Biochemist: The target is a DUF3244 domain-containing protein from Segatella, possibly just one domain of it: MRMPSITRVSADYENGLITVDVKGYTGGVQVFVSDPQGNVVGYTISSVTNNGIVTLNLGSLSEGDYTLNIVLDSATYYGQFDA

The starting antibody Fv, numbered sequentially along each chain, is: VH: EVQLVQSGPELKKPGASVKVSCKASGYIFTNSFLNWVRQAPGQGLEWMGWILVIVDLATYADDFKGRFVFSLDTSVSTAYLQISSLKAEDTAVYYCERGFTVDNWGQGTLVTVSS VL: DIQVTQSPSSLSASVGDRVTITCITSTDVEDPVNWYQQKPGKVPKLLISGDSNKKPGVPSRFSGSGSGTDFTLTISSLQPEDVATYYCLQLRHLPFTFGQGTKVEIK

Computed backbone of the complex, before any changes:
């Protein structure tokens, strides 16, 4: 029996770099980060086929709580990280 | 300090077009996105879509694909909602709103479509 | 599109009462919902972003909770200034969808 493909998204932040791992999905991927004031401080658009890695280099960030947004064709994933 | 100031109320006949403006100040306009939200009289809130300002990329909810167009003029930090072929059911207050983690709403623009 | 059903549609309660508003989504939206307050004649106001992140100036009597398909806004002790319509917004699946609203009144 063949299991249906399940979209899985995970992300990591380390030293100014966001790494997004997308599994079980083919399509466009937008990744952007908002600062505590709602300003977009990083944005990238890419695509993946079946599985893929999308990176966003934010460089040095001011201290604060940031929001990571990952937008797929039919779903959006959110996360917060502290810089 | 952050302000979203919308254009004034509009009274239109069916079949006409309208263009609502939303002028932003107090933040870097190009480092953001704006939502458009509709509220028909006596009704709830309805997400119409958003526009990512830095790349001028609009996404529309299904019910708003077609006659509704989001656009920008970054030289004056202004977003626009254009509605063509107006119908009576388009009568509503239209809000521009910034982000999902901050509380910045325009004052709303009432568009009335009446024979 | 994800259906978001708020309950109740309206309620009337006394000052000091505990008020609970629920938001049920038709599909698991793993991520938290946002809660908005709209006082009569006013623009909406973001109360809680995500699970329970209250925005500046939001009274401590407001709290949000929930996961999966069931989300709750609680007002622990209703005050006269809390008369408003409350909306939840799911932000997991495009298009984003609001609940139909819950109107809160004082008896």
């Amino acid at each position: 029996m063949r299991m249906p493909s399940i979209t899985r998204v995970s992300a990591d932040y380390e030293n100014g770099l966001i790494t997004v791992d997308v599994k079980g999905y083919t399509g466009g991927v937008q990744v952007f980060v908002s600062d505590p004031q709602g300003n977009v401080v990083g944005y990238t658009i890419s695509s993946v086929t079946n599985n893929g890695i999308v990176t966003l280099n934010l460089g040095s960030l001011s201290e604060g709580d940031y929001t990571l947004n990952i937008v797929l064709d039919s779903a959006t994933y959110y996360g917060q990280f502290d810089a | 300090e952050v302000q979203l100031v919308q254009s004034g109320p509009e009274l239109k006949k069916p079949g006409a077009s309208v263009k609502v403006s939303c002028k932003a100040s107090g933040y870097i306009f190009t480092n953001s996105f704006l939502n458009w939200v509709r509220q028909a009289p006596g009704q709830g809130l309805e997400w119409m879509g958003w526009i990512l300002v830095i790349v001028d990329l609009a996404t529309y909810a299904d019910d708003f694909k077609g006659r509704f167009v989001f656009s920008l003029d970054t030289s004056v930090s202004t977003a626009y909602l254009q509605i063509s072929s107006l119908k009576a059911e388009d009568t509503a207050v239209y809000y521009c709103e910034r982000g999902f983690t901050v509380d910045n709403w325009g004052q709303g623009t009432l568009v009335t479509v009446s024979s | 599109d994800i259906q978001v059903t708020q309950s109740p549609s309206s309620l009337s309660a006394s000052v000091g009462d505990r008020v609970t508003i629920t938001c049920i989504t038709s599909t698991d939206v793993e991520d938290p919902v946002n809660w908005y307050q709209q006082k009569p004649g006013k623009v909406p106001k973001l109360l809680i972003s995500g699970d329970s992140n209250k925005k500046p100036g939001v009274p401590s009597r407001f709290s949000g909770s929930g996961s999966g398909t069931d989300f709750t806004l609680t007002i622990s002790s209703l005050q006269p200034e809390d008369v408003a319509t409350y909306y939840c917004l799911q932000l997991r699946h495009l298009p984003f969808t609001f609940g139909q609203g819950t109107k809160v009144e004082i008896k």

Structural biologist: All structures and effects on binding here are computed, so they are plausible estimates and not measurements.

Biochemist: What does heavy-chain N31K do? This CDR-H1 asparagine rests against target V40, and their backbones share a hydrogen bond.

Structural biologist: Predicted affinity increases greatly, and the variant becomes the working design. Lysine keeps the backbone bond, and heavy-chain L52 now meets target F32. The lysine gains no partner of its own, so the contacts don't really explain a gain this large.

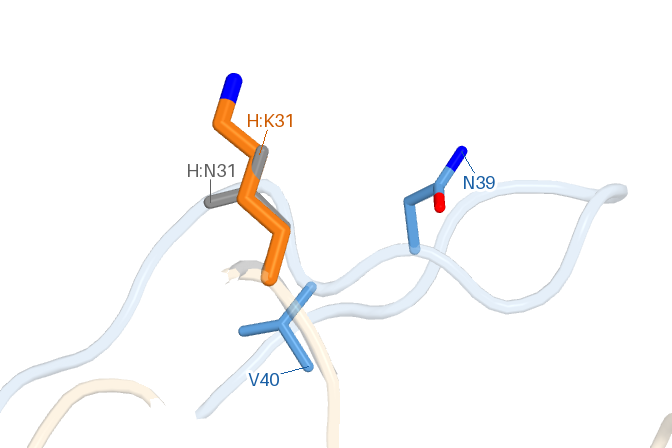
Heavy-chain N31K beside target N39 and V40, with the old side chain gray, the new one orange and target residues blue. Dashes in these pictures mark polar contacts in a single prediction; the discussion ignores those that don't recur across predictions.

Biochemist: In CDR-H2, heavy-chain V55 leans on target Y43. How does V55F fare?

Structural biologist: It ranks worse. The ring reaches target Q30, Y43, T44 and I45, but heavy-chain W50 and L52 lose target F32, and L52 also loses Y43. Although other contacts form, the extra bulk may push the loop off those aromatic residues.

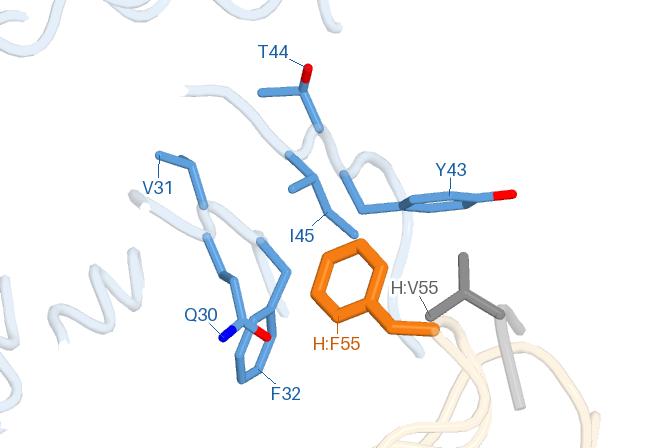
Heavy-chain V55F with target Q30, F32, Y43, T44 and I45.

Biochemist: Heavy-chain I54 also lies against target Y43. What about I54F?

Structural biologist: That comes out far ahead in the prediction and is carried forward. Phenylalanine spans target F32, V40 and Y43. Heavy-chain V55 picks up target I45, while L52 lets go of Y43. A broad, flat ring probably covers this hydrophobic patch better than isoleucine can.

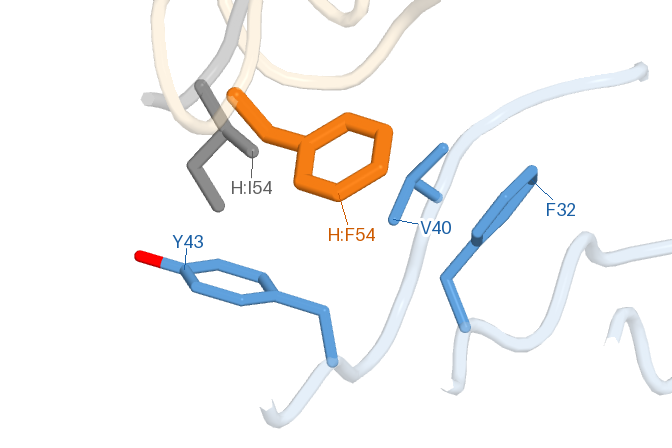
Heavy-chain I54F with target F32, V40 and Y43.

Biochemist: Light-chain L91, in CDR-L3, sits against target Y78, and its backbone hydrogen-bonds to T76 and Y78. What happens with L91Q?

Structural biologist: The modelled interface deteriorates sharply. Glutamine keeps only the bond to T76, and heavy-chain R98 loses its hydrogen bond to target N39. A polar amide is presumably a poor substitute for leucine against a tyrosine ring.

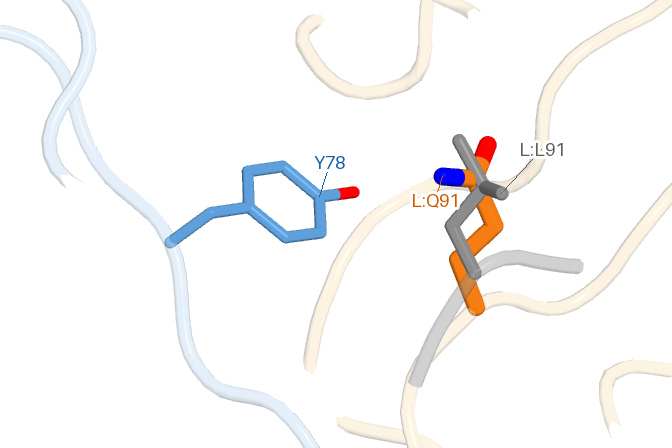
Light-chain L91Q beside target Y78.

Biochemist: And heavy-chain F54L, replacing the ring that covers target F32, V40 and Y43?

Structural biologist: Predicted affinity decreases steeply. Leucine only grazes Y43. Heavy-chain L52 shifts from target F32 to Y43, and V55 loses I45. With both isoleucine and leucine well behind phenylalanine, hydrophobicity alone seems insufficient, and the ring's size and shape likely matter.

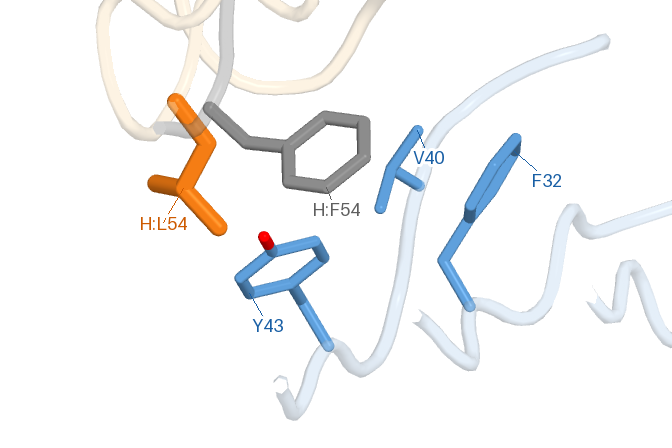
Heavy-chain F54L with target F32, V40 and Y43.

Biochemist: Light-chain R92 lies along target Y77 and hydrogen-bonds to the backbone of T76. How does R92Y compare?

Structural biologist: It comes out behind in the prediction. Tyrosine keeps the backbone pairing with T76, and both touches and hydrogen-bonds to Y77. Light-chain D31 also gains contact with target Y78. Those contacts don't account for the loss, though arginine's charge or flexibility may be useful here.

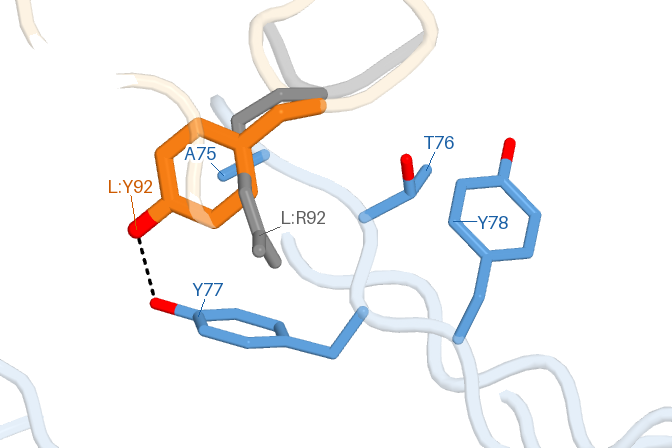
Light-chain R92Y with target A75, T76, Y77 and Y78.

Biochemist: In CDR-H3, heavy-chain R98 hydrogen-bonds to target N39 and the backbone of Q37. What is the effect of R98E?

Structural biologist: The variant ranks far worse. Glutamate makes no lasting contact with the target. It is shorter and oppositely charged, and it cannot donate hydrogen bonds as arginine does, which probably leaves it unable to hold this target loop.

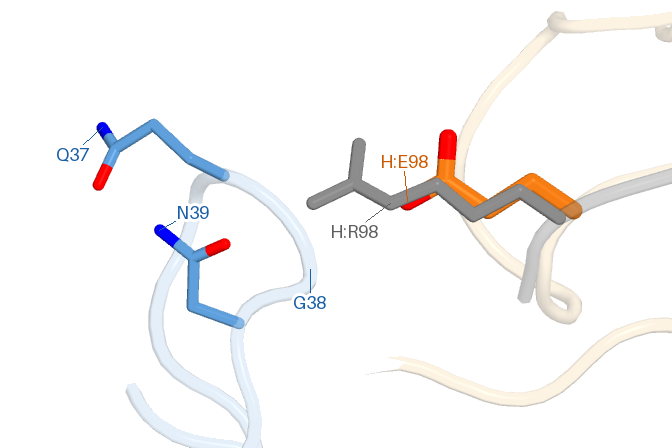
Heavy-chain R98E near target Q37, G38 and N39.

Biochemist: Take heavy-chain K31I/light-chain L91Q. The lysine touches target V40 and pairs with its backbone, while the leucine contacts Y78 and bonds to T76 and Y78.

Structural biologist: Together they bring a large decrease in predicted affinity. Isoleucine keeps the V40 backbone bond and touches target N39. Glutamine again loses Y78, although light-chain D31 now meets that residue. L91Q alone already ranks far worse, so it could explain the result, and the effect of K31I remains unclear.

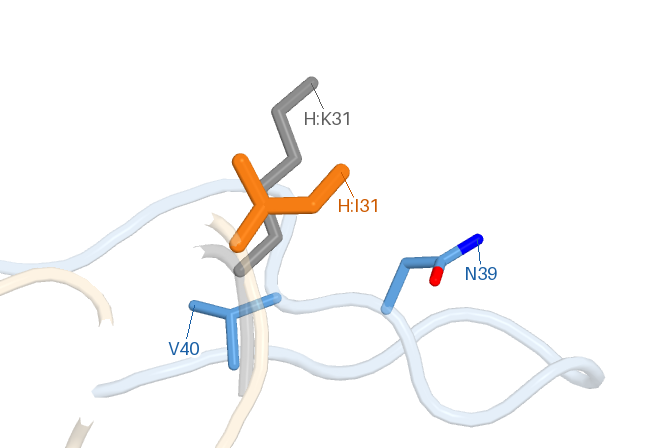
Heavy-chain K31I beside target N39 and V40.

Biochemist: What about heavy-chain R98T, putting a neutral residue in place of the arginine bonded to target Q37 and N39?

Structural biologist: The modelled interface deteriorates badly. Threonine finds no stable partner, heavy-chain V55 loses target I45, and light-chain L91 loses its bond to Y78. Since a neutral replacement also does poorly, the trouble with glutamate is probably more than its charge. The site appears to need a long hydrogen-bond donor.

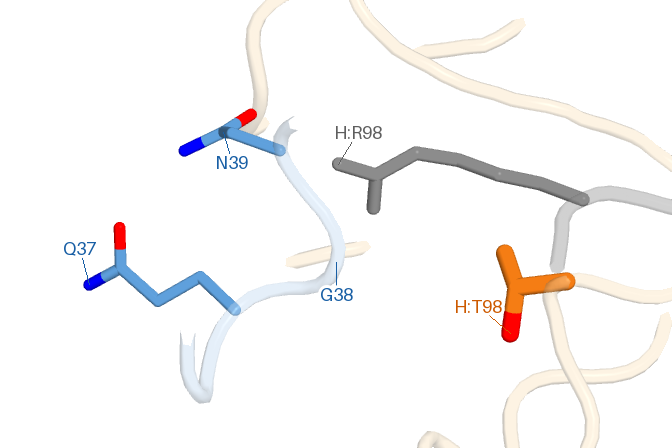
Heavy-chain R98T near target Q37, G38 and N39.

Biochemist: How about heavy-chain L57E/light-chain L94F? L57 just brushes target Q30, and L94 rests on S74 and T76, pairing with the S74 backbone.

Structural biologist: This pair ranks better and becomes the working design. Glutamate hydrogen-bonds to Q30, while phenylalanine keeps the backbone pairing and spreads over target V71, S74, A75 and T76. Heavy-chain R98 adds a bond to the target G38 backbone, and light-chain L91 loses its bond to Y78. A polar partner for Q30 and wider coverage of the loop could each help, but their shares can't be separated.

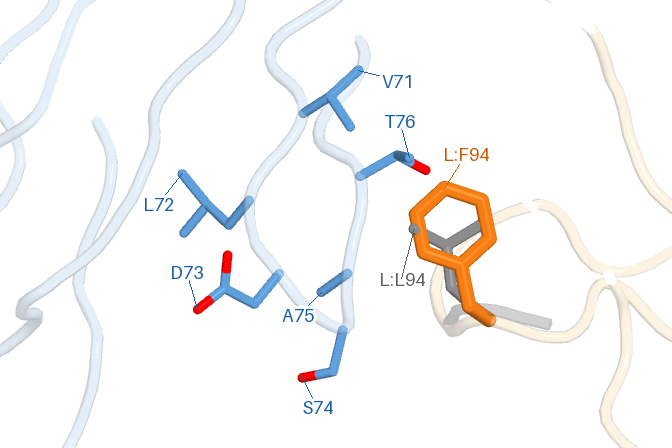
Light-chain L94F with target V71, S74, A75 and T76.

Biochemist: Light-chain D31, in CDR-L1, makes only glancing contact with target T76. What does D31R do?

Structural biologist: Predicted affinity is essentially unchanged, so aspartate stays. Arginine settles against target Y78 with no evident benefit. That a charge reversal matters so little suggests a peripheral position.

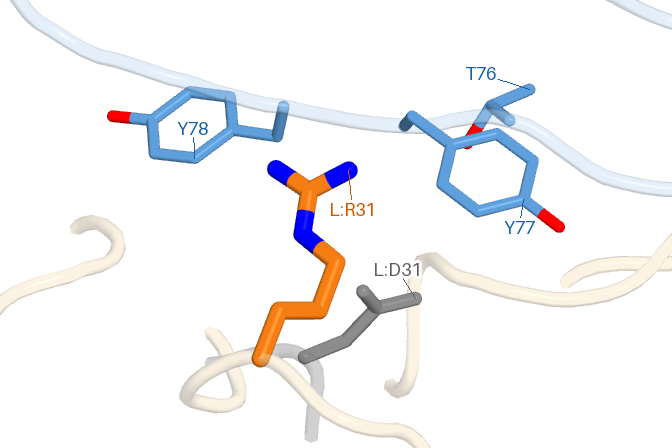
Light-chain D31R near target T76, Y77 and Y78.

Biochemist: And light-chain H93F/F96Q? H93 skims target S74 and A75, and F96 presses against T76.

Structural biologist: That variant falls far behind in the prediction. F93 rests on A75, but Q96 hardly reaches T76. Heavy-chain W50 regains target F32, while R98 loses its G38 bond. Removing the ring at 96 may leave a gap against T76, though neither mutation is assessed alone.

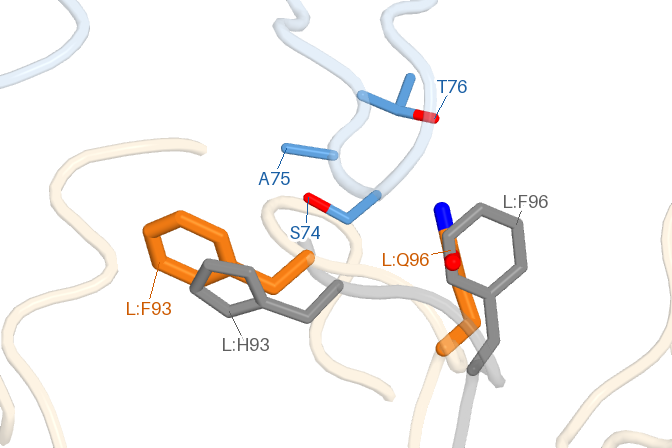
Light-chain H93F/F96Q with target S74, A75 and T76.

Biochemist: Heavy-chain F33 contacts target F32, and heavy-chain V102 lightly touches P36, Q37 and G38. What comes of F33S/V102T?

Structural biologist: It ranks much worse. Serine has no consistent target contact, threonine still only brushes Q37 and G38, and heavy-chain R98 loses its G38 bond. Lost aromatic packing is the likelier cause, but V102T may contribute.

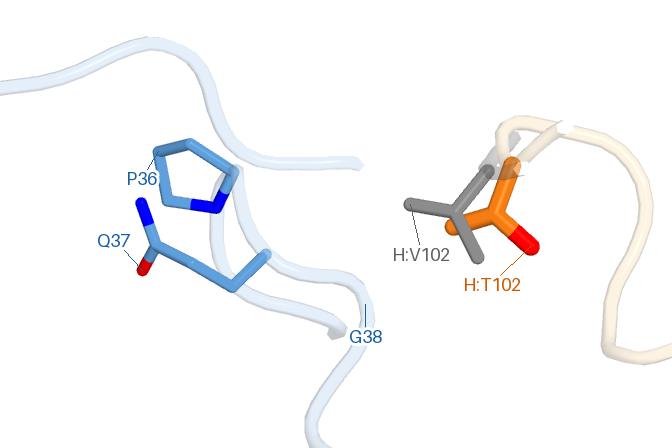
Heavy-chain V102T near target P36, Q37 and G38.

Biochemist: Consider heavy-chain F54R/light-chain R92F. F54 covers target F32, V40 and Y43, while R92 lies on Y77 and pairs with the T76 backbone.

Structural biologist: The prediction puts it far behind, and the antibody has no reliable placement, so new contacts can't be described. A charge on the hydrophobic patch is plausibly costly, and tyrosine at 92 already ranks below arginine. Either mutation, or both, could be responsible.

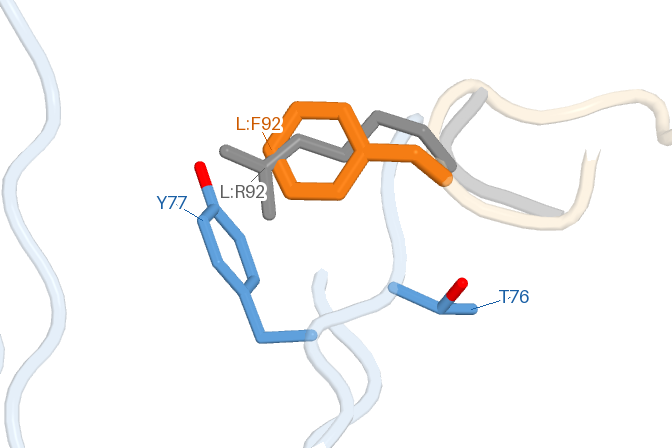
Light-chain R92F near target T76 and Y77, with the variant laid onto the working design's pose.

Biochemist: What about light-chain L91T? The leucine rests on target Y78, with its backbone bonded to T76.

Structural biologist: Predicted affinity decreases, though less severely than with glutamine in the earlier comparison. Threonine preserves both interactions, while heavy-chain R98 loses its G38 bond. Leucine's larger nonpolar surface probably fits against Y78 better than either polar replacement.

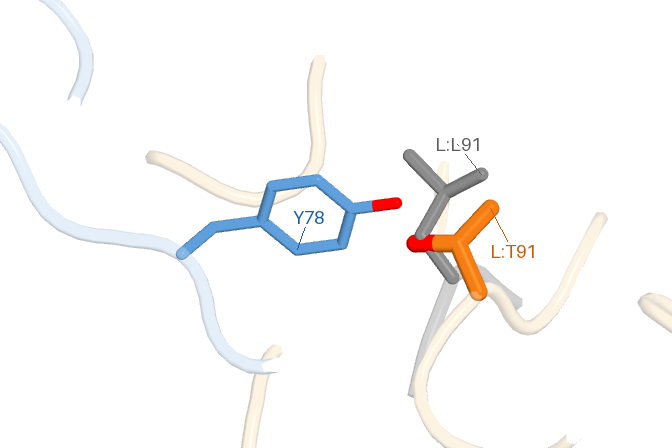
Light-chain L91T beside target Y78.

Biochemist: Which design is best overall?

Structural biologist: The one carrying heavy-chain N31K/I54F/L57E and light-chain L94F. It ranks far better than the start, and its interface is confidently predicted. Its sequence is: VH: EVQLVQSGPELKKPGASVKVSCKASGYIFTKSFLNWVRQAPGQGLEWMGWILVFVDEATYADDFKGRFVFSLDTSVSTAYLQISSLKAEDTAVYYCERGFTVDNWGQGTLVTVSS VL: DIQVTQSPSSLSASVGDRVTITCITSTDVEDPVNWYQQKPGKVPKLLISGDSNKKPGVPSRFSGSGSGTDFTLTISSLQPEDVATYYCLQLRHFPFTFGQGTKVEIK

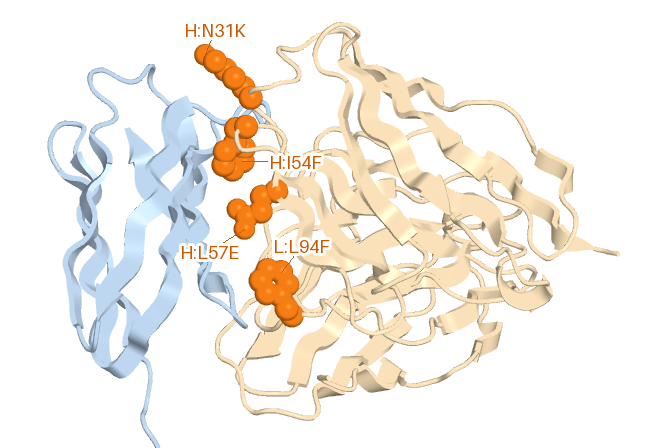
The final complex, with the target pale blue, the binder pale orange and side chains that differ from the start as orange spheres.

Biochemist: So what does this target want from a binder?

Structural biologist: The predictions favor an aromatic ring at heavy-chain 54, covering target F32, V40 and Y43, with F33, W50, L52 and a compact V55 around it. They favor arginine at heavy-chain 98, reaching the target's Q37 to N39 loop, and lysine over asparagine at heavy-chain 31, for unclear reasons.

On the light chain, they favor leucine at 91 against target Y78 and arginine at 92 along Y77, with the CDR-L3 backbone bonded to S74 and T76. Phenylalanines at light-chain 94 and 96, and glutamate at heavy-chain 57 facing target Q30, also look suitable, though that evidence comes only from paired mutations.

They disfavor aliphatic replacements at heavy-chain 54, a bulky ring at 55, shorter side chains at 98, and polar residues at light-chain 91. Extra contacts alone are no guide, since heavy-chain V55F and light-chain R92Y both add some and still lower predicted affinity.